User: The target is translation initiation factor IF-1, with this sequence: MVKDEKSKTLFEVEGAVTALLPAAEFRVKLDNEHEIICHVSGKVRRSKIRIIIGDRVLVEMSIYDRNAKKGRIIRRLKGTSDRTISK

The starting binder is a nanobody, with this sequence: EVQLVESGGGLVQAGGSLRLSCVASGIIVSEVAMAWYRQPPGNERDWVATIVSIFEIYADSVKGRFTVSRDNAKNTLYLQMNSLEPEDTATYYCWDEDNKIWGQGTLVTVSS

Backbone model:
């Protein structure tokens, strides 16, 4: 979620982890099918959350990163089917 | 000098559709962050949608009903608005985030 003055300059997108890379980086395929390289946020790292291939993640990006090459994983998601569904 | 000119506003019944256009000059729309905002009567200007690089980002209130896009050959930003509701009534503004330029606005009125 965007925060603070100039709040419309950061945005969050969802994706799935497709590869684990050296130096604690991750390849993530976003829901718009673009692939980016992500590092984890300090909060995620301090939480000792293990991220593996197939995990869904929330990625923070800047509108000013015009190359759209890097993102920051700010949360591991439980998946949309977590609504376990109430039908 | 950067100029943004919106058009396509009008009166439409609830459930209807409308496409807004924002023709730009002085910039290339594919190279900047462009957005739509709206100002309901008597209220603050609210963010609606942003298109930047390969991303299209929407406010929760319009997600699934509105689509932002652009036509690079015409240097034009669009907002396709479907399933319109009376609460979508507002003046819609085109915004260039990089240069901090507003268009003049186009009024959309959705009747019940």
């Amino acid at each position: 979620m965007v925060k603070d003055e100039k709040s419309k300059t950061l945005f969050e997108v969802e994706g799935a982890v497709t590869a684990l890379l050296p130096a604690a980086e991750f390849r993530v395929k976003l829901d718009n099918e673009h692939e980016i390289i992500c590092h984890v946020s300090g909060k995620v790292r301090r939480s000792k959350i293990r991220i593996i291939i197939g995990d869904r993640v929330l990625v923070e990006m800047s509108i000013y990163d015009r190359n759209a090459k890097k993102g920051r994983i700010i949360r591991r998601l439980k998946g949309t089917s977590d609504r376990t569904i109430s039908k | 000098e950067v100029q943004l000119v919106e058009s396509g506003g009008g009166l439409v019944q609830a459930g209807g559709s409308l496409r807004l256009s924002c023709v730009a000059s002085g910039i290339i729309v594919s190279e900047v962050a462009m957005a739509w905002y709206r100002q309901p009567p008597g209220n603050e200007r609210d963010w609606v949608a942003t298109i930047v690089s390969i991303f299209e980002i929407y406010a929760d209130s319009v997600k699934g009903r509105f689509t932002v896009s652009r036509d690079n050959a015409k240097n034009t930003l669009y907002l396709q608005m479907n399933s319109l509701e009376p609460e979508d009534t507002a003046t819609y503004y085109c915004w260039d985030e990089d240069n901090k330029i507003w268009g003049q606005g186009t009024l959309v009125t959705v009747s019940s």

Where do they meet?

Advisor: With each chain numbered sequentially, the nanobody's CDR2 lies against the target's strand residues F11, V13, L30, H34 and M61 and loop residue N32. CDR3 meets a helical stretch bearing the target's I63, Y64 and R66, while framework residue W47 touches the target's K8. The structures and their predicted effects on binding are all computational estimates, not experimental measurements. Each variant is compared with the working design, the best one so far.

User: In CDR3, D98 forms a salt bridge with the target's R66. What does D98I do?

Advisor: It is expected to reduce affinity, and the variant has no reliably modelled binding position. Isoleucine cannot pair with arginine's positive charge, which probably explains the loss. The starting sequence remains the working design.

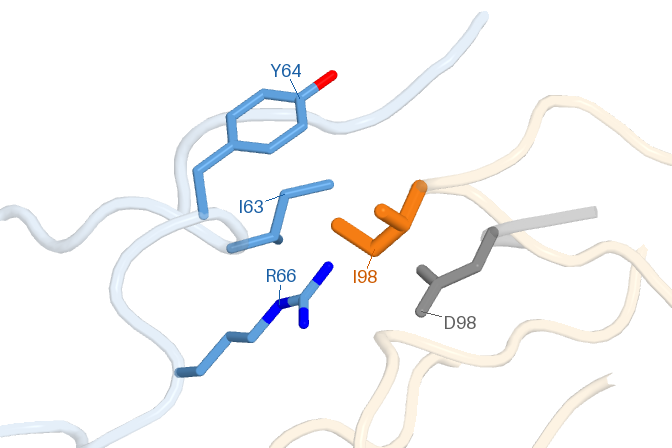
The D98I edit near target residues I63, Y64 and R66, with the old side chain gray, the new one orange and the target's residues blue. These views use one predicted model apiece and draw its polar contacts as dashes; the text counts only contacts that most of the models share.

User: I54 in CDR2 touches the target's H34, and its backbone hydrogen-bonds to N32. What about I54W?

Advisor: Predicted affinity is higher, so I54W enters the working design. The tryptophan rests against the target's H34, I36, M61, R66 and K69 and hydrogen-bonds to the backbone of R66, while its own backbone now bonds to H34. The large indole ring probably covers surface that isoleucine cannot reach.

The surroundings shift too. The binder's F55 leaves the target's F11, V13 and L30, but the binder's W47 and T50 pick up F11, and its Y37 reaches the target's S7.

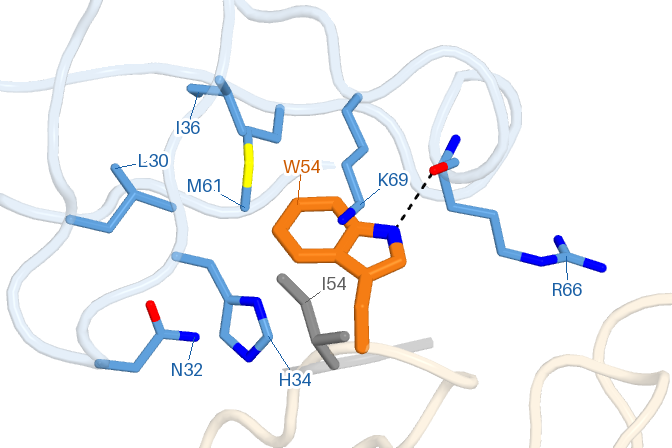
The I54W edit with target residues L30, N32, H34, I36, M61, R66 and K69.

User: D98 still pairs with the target's R66. How does D98P fare?

Advisor: It is predicted to destabilize the complex greatly, leaving the binder's placement uncertain. Proline removes the charge and restricts the backbone, so it may distort CDR3 as well as break the salt bridge.

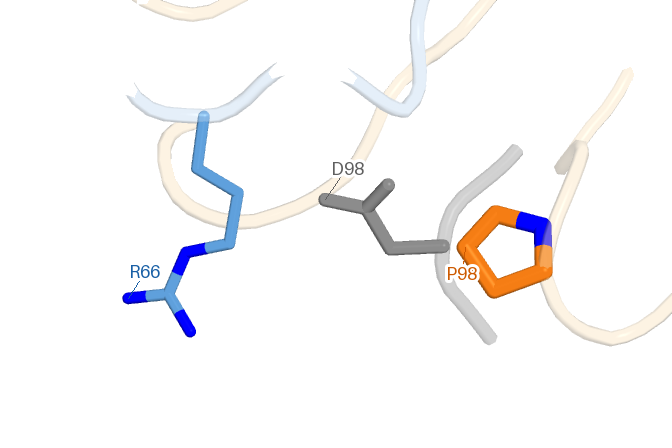
The D98P edit beside target residue R66.

User: Its neighbor E97 hydrogen-bonds to the target's S7 and Y64 and touches T9 and I63. What happens with E97Y?

Advisor: Predicted affinity is about the same, and the working design keeps E97. Tyrosine gives up the bonds to S7 and Y64, but bonds to the backbone of the target's K8 and lies along K8, T9 and I63. It seems to trade one set of interactions for a comparable one.

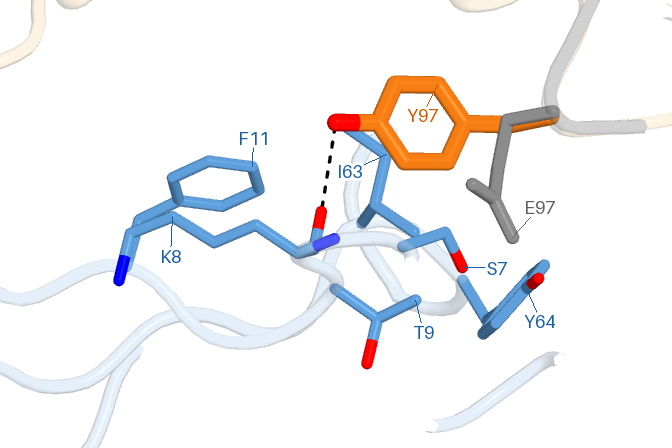
The E97Y edit with target residues S7, K8, T9, F11, I63 and Y64.

User: A33 in CDR1 sits against the target's I63. What is the effect of A33E?

Advisor: A large reduction in affinity is expected, and no dependable bound arrangement emerges. The target has positive residues in the area, but alanine's direct partner is hydrophobic. A longer, charged side chain probably crowds I63 and is costly to bury there.

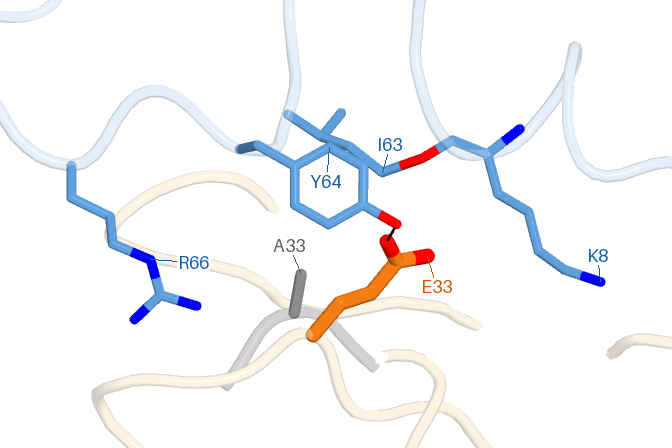
The A33E edit with target residues K8, I63, Y64 and R66.

User: T50 in CDR2 touches the target's F11. And if we take T50P?

Advisor: Predicted affinity is far lower, with no clear way for the binder to dock. Proline lacks a backbone NH and may disturb the strand leading into the CDR2 loop, along with threonine's fit against F11.

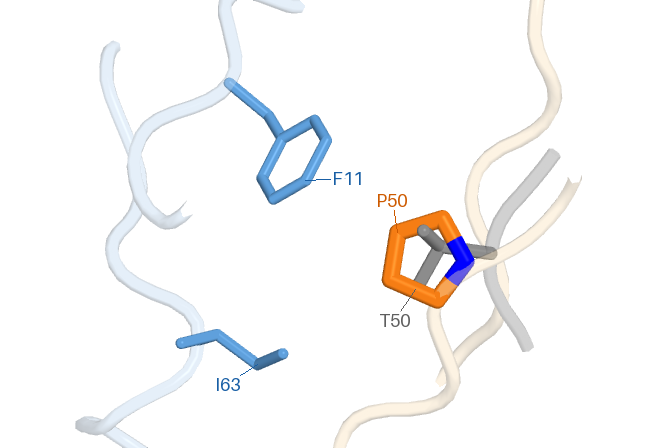
The T50P edit near target residues F11 and I63.

User: The binder's F55 now rests on the target's M61. What does F55Y change?

Advisor: The complex is predicted to be about as stable as before, so F55 stays. Tyrosine keeps the M61 contact, and its added hydroxyl appears neither to find a partner nor to get in the way.

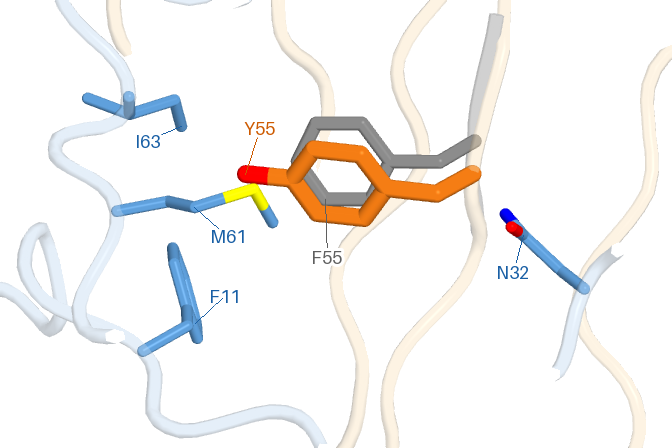
The F55Y edit with target residues F11, N32, M61 and I63.

User: And F55H, replacing that same phenylalanine against M61?

Advisor: This edit is expected to reduce affinity sharply, and the model cannot place the binder with confidence. Histidine is aromatic too, but smaller and more polar. Since tyrosine is tolerated, this spot probably needs a sizeable hydrophobic ring face.

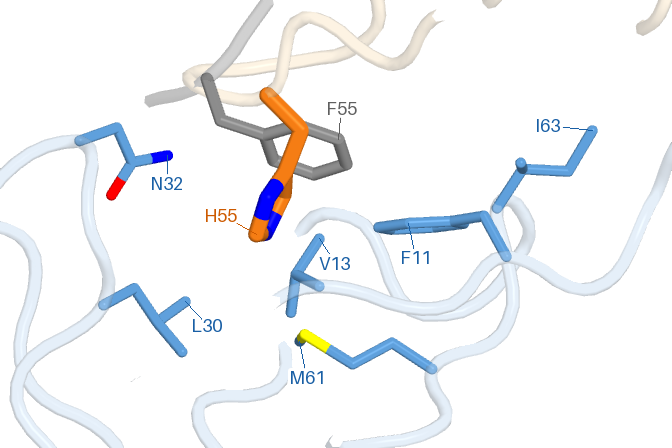
The F55H edit with target residues F11, V13, L30, N32, M61 and I63.

User: W54 spans the target's H34, I36, M61, R66 and K69 and bonds to the R66 backbone. What about W54E?

Advisor: Predicted affinity is lower, and W54 stays. Glutamate makes only a hydrogen bond to H34, with no salt bridge to R66 or K69. The binder's F55 returns to the target's F11, V13 and L30, while the binder's W47 and T50 lose F11. This suggests that position 54 gains more from broad coverage than from a charge opposite to the nearby basic residues.

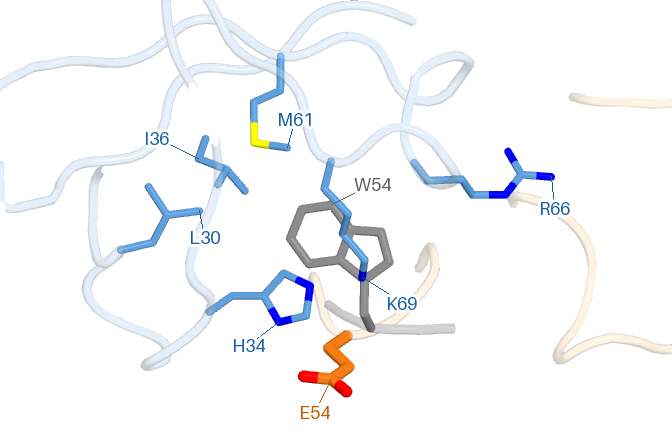
The W54E edit with target residues L30, H34, I36, M61, R66 and K69.

User: Back at D98 and its salt bridge to the target's R66, what does D98N do?

Advisor: It is predicted to destabilize the complex severely. Asparagine holds no lasting contact with the target, and the binder's V52 also loses touch with R66. Because asparagine is nearly the same shape as aspartate, this is good evidence that the negative charge itself matters.

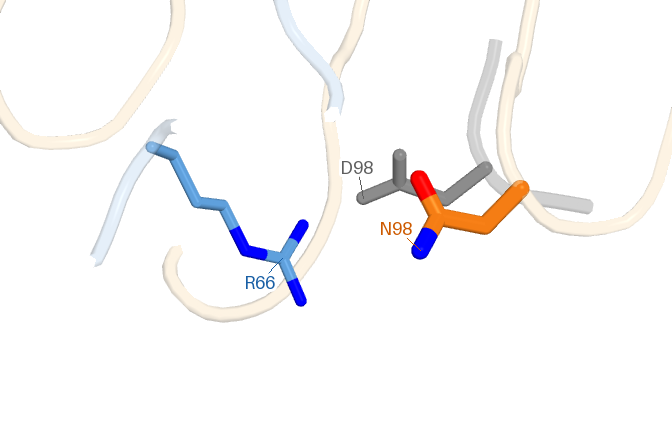
The D98N edit beside target residue R66.

User: I57 in CDR2 lies against the target's F11 and V13. How does I57W compare?

Advisor: It is expected to enhance affinity and joins I54W in the working design. Tryptophan keeps F11 and V13, extends to M61 and hydrogen-bonds to the backbone of the target's E12. The indole likely suits this strand surface because it offers both a wide hydrophobic face and an NH donor.

Nearby, the binder's F55 moves from M61 to the target's V13 and L30, and the backbone bond from W54 switches from H34 to N32. The binder's E97 loses contact with the target's T9.

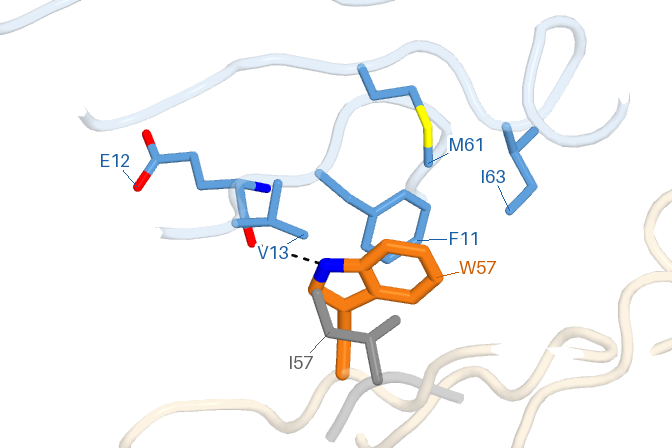
The I57W edit with target residues F11, E12, V13, M61 and I63.

User: With W57 covering the target's F11, V13 and M61 and bonding to E12, what does W57F give?

Advisor: Predicted affinity is lower, so the tryptophan is kept. Phenylalanine touches F11 and V13, much as isoleucine does, but misses M61 and cannot bond to E12. The binder's W54 also loses its hydrogen bonds to the target's N32 and R66. An aromatic ring alone seems insufficient, though this comparison cannot separate tryptophan's size from its NH.

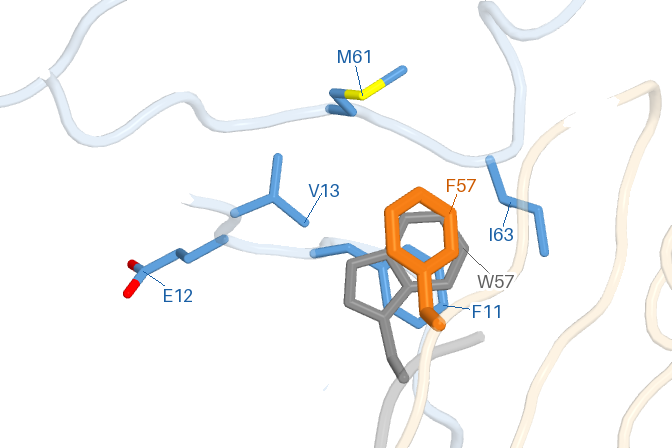
The W57F edit with target residues F11, E12, V13, M61 and I63.

User: E97 now hydrogen-bonds to the target's S7 and Y64 and also leans on Y64. What about E97D?

Advisor: Affinity is expected to fall substantially. Aspartate still bonds to both residues, and touches the target's I63 instead of leaning on Y64. Elsewhere, the binder's A33 loses the target's R66, V52 loses I63, and W54 loses its bond to the R66 backbone. The shorter side chain may keep its bonds only by pulling the binder out of position.

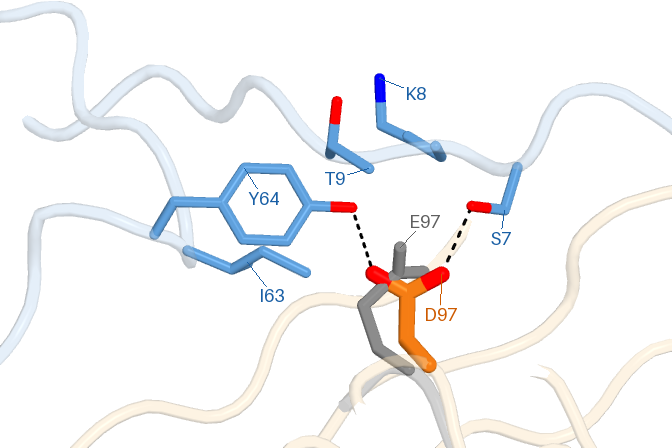
The E97D edit with target residues S7, K8, T9, I63 and Y64.

User: T50 still contacts the target's F11. What follows from T50S?

Advisor: The complex is predicted to be much less stable, and its geometry is uncertain. Serine keeps the hydroxyl but lacks threonine's methyl group. Together with the proline result, this suggests that the branched shape matters, either for meeting F11 or for supporting CDR2.

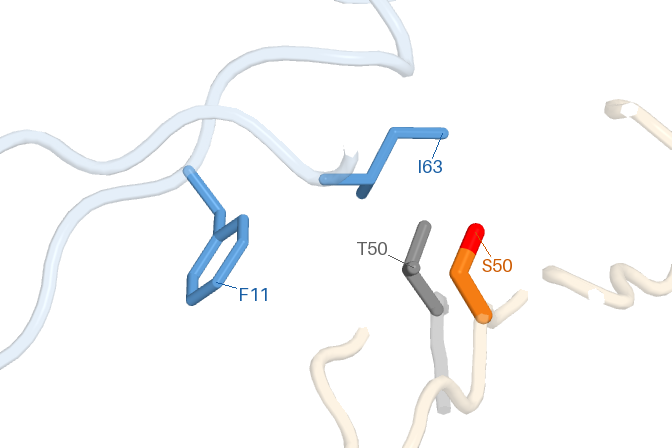
The T50S edit near target residues F11 and I63.

User: F55 currently touches the target's V13, L30 and N32. How does F55W do?

Advisor: Predicted affinity is essentially unchanged, and the working design retains F55. Tryptophan touches V13 and N32 but not L30. As with tyrosine, a large aromatic ring appears to serve, and extra bulk adds nothing evident.

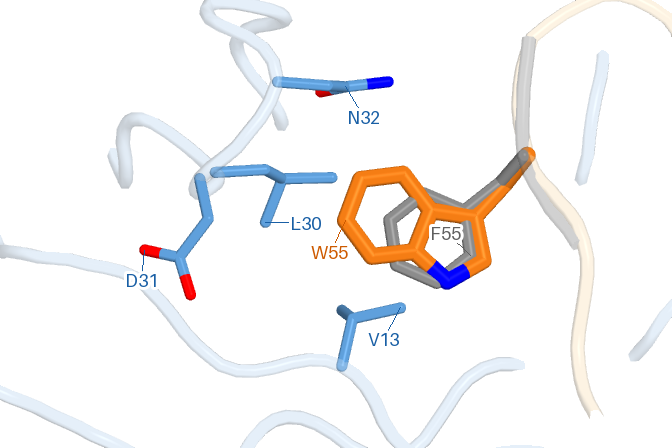
The F55W edit with target residues V13, L30, D31 and N32.

User: What about E97L, at the glutamate that bonds to the target's S7 and Y64?

Advisor: Predicted affinity is much lower. Leucine touches only the target's I63 and cannot make those side-chain bonds. The binder's Y37 loses S7, its K100 loses a bond to Y64 and its A33 loses R66, and a new salt bridge from the binder's E44 to the target's K6 does not compensate. Taken with tyrosine and aspartate, this suggests position 97 needs both reach and a hydrogen-bonding tip.

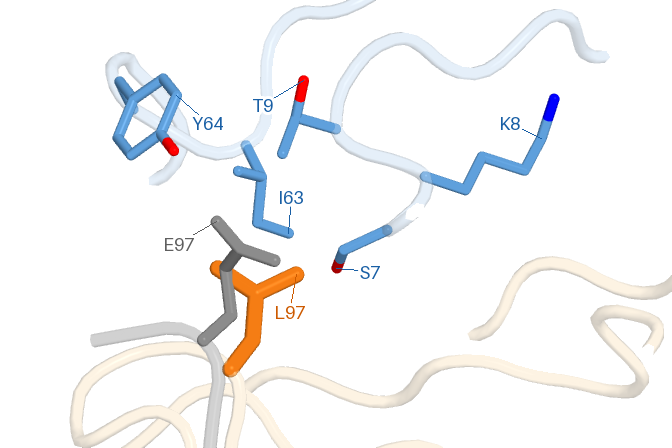
The E97L edit with target residues S7, K8, T9, I63 and Y64.

User: And D98W, in place of the aspartate paired with the target's R66?

Advisor: It is expected to reduce affinity greatly, and the modelled complex is unreliable. Tryptophan can stack against arginine in principle, but here it apparently cannot stand in for the charge pair.

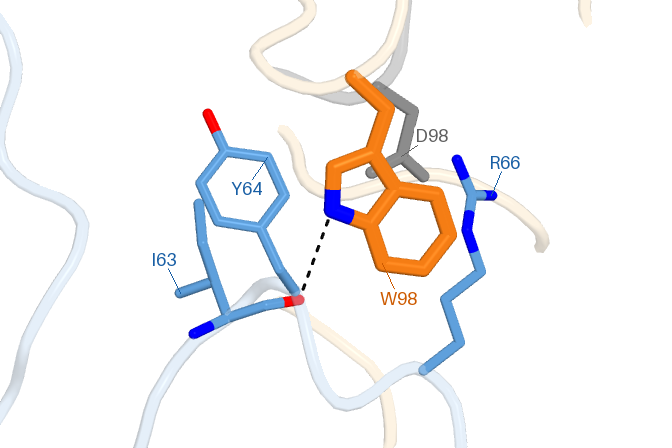
The D98W edit with target residues I63, Y64 and R66.

User: V52 in CDR2 touches the target's I63 and R66. What does V52I do?

Advisor: It is predicted to stabilize the complex and is carried into the working design. Isoleucine meets the same residues, so the contacts alone do not explain the gain. Its extra carbon may fill the space beside I63 and the hydrocarbon part of R66 more snugly.

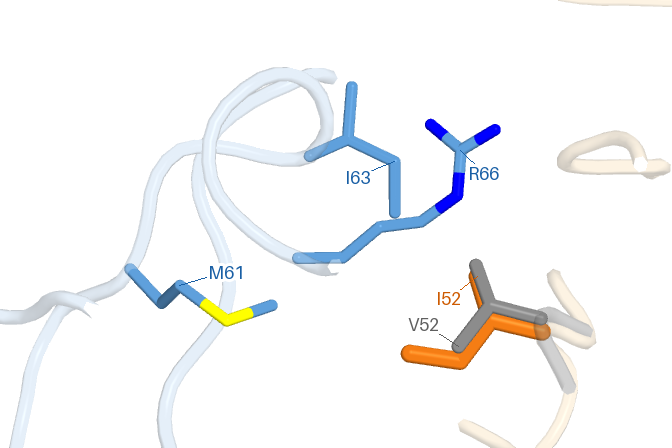
The V52I edit with target residues M61, I63 and R66.

User: Which design is best overall?

Advisor: The one combining V52I, I54W and I57W. Its predicted affinity is far higher than that of the starting nanobody, and its interface is modelled with confidence. Its sequence is: EVQLVESGGGLVQAGGSLRLSCVASGIIVSEVAMAWYRQPPGNERDWVATIISWFEWYADSVKGRFTVSRDNAKNTLYLQMNSLEPEDTATYYCWDEDNKIWGQGTLVTVSS

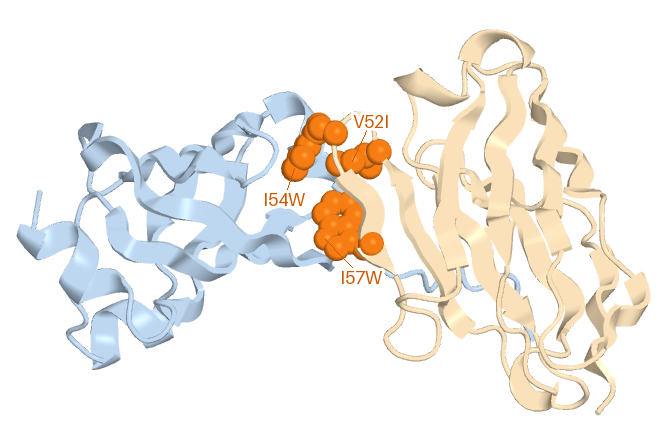
The whole final complex, with the target pale blue, the binder pale orange and the side chains that differ from the start as orange spheres.

User: What does this target want from a binder?

Advisor: The predictions favor large hydrophobic side chains in CDR2, especially ones that can also bond to the target's backbone. Tryptophan at binder position 54 covers the target's L30, H34, I36, M61 and R66, and tryptophan at 57 covers F11, V13 and M61 while bonding to E12. Isoleucine at 52 suits the target's I63 and R66, and position 55 accepts phenylalanine, tyrosine or tryptophan.

In CDR3, they favor the negative charge of D98 opposite the target's R66, and a long hydrogen-bonding side chain at 97, such as glutamate reaching the target's S7 and Y64. The binder's A33 and T50 are best left in place against the target's I63 and F11.

The changes to avoid, by these predictions, are removing the charge at 98, putting a short or purely hydrophobic residue at 97, placing glutamate at 33 or 54, and using histidine at 55 or a smaller ring at 57. Even conservative swaps need care here, since D98N, E97D and T50S are each expected to reduce affinity sharply.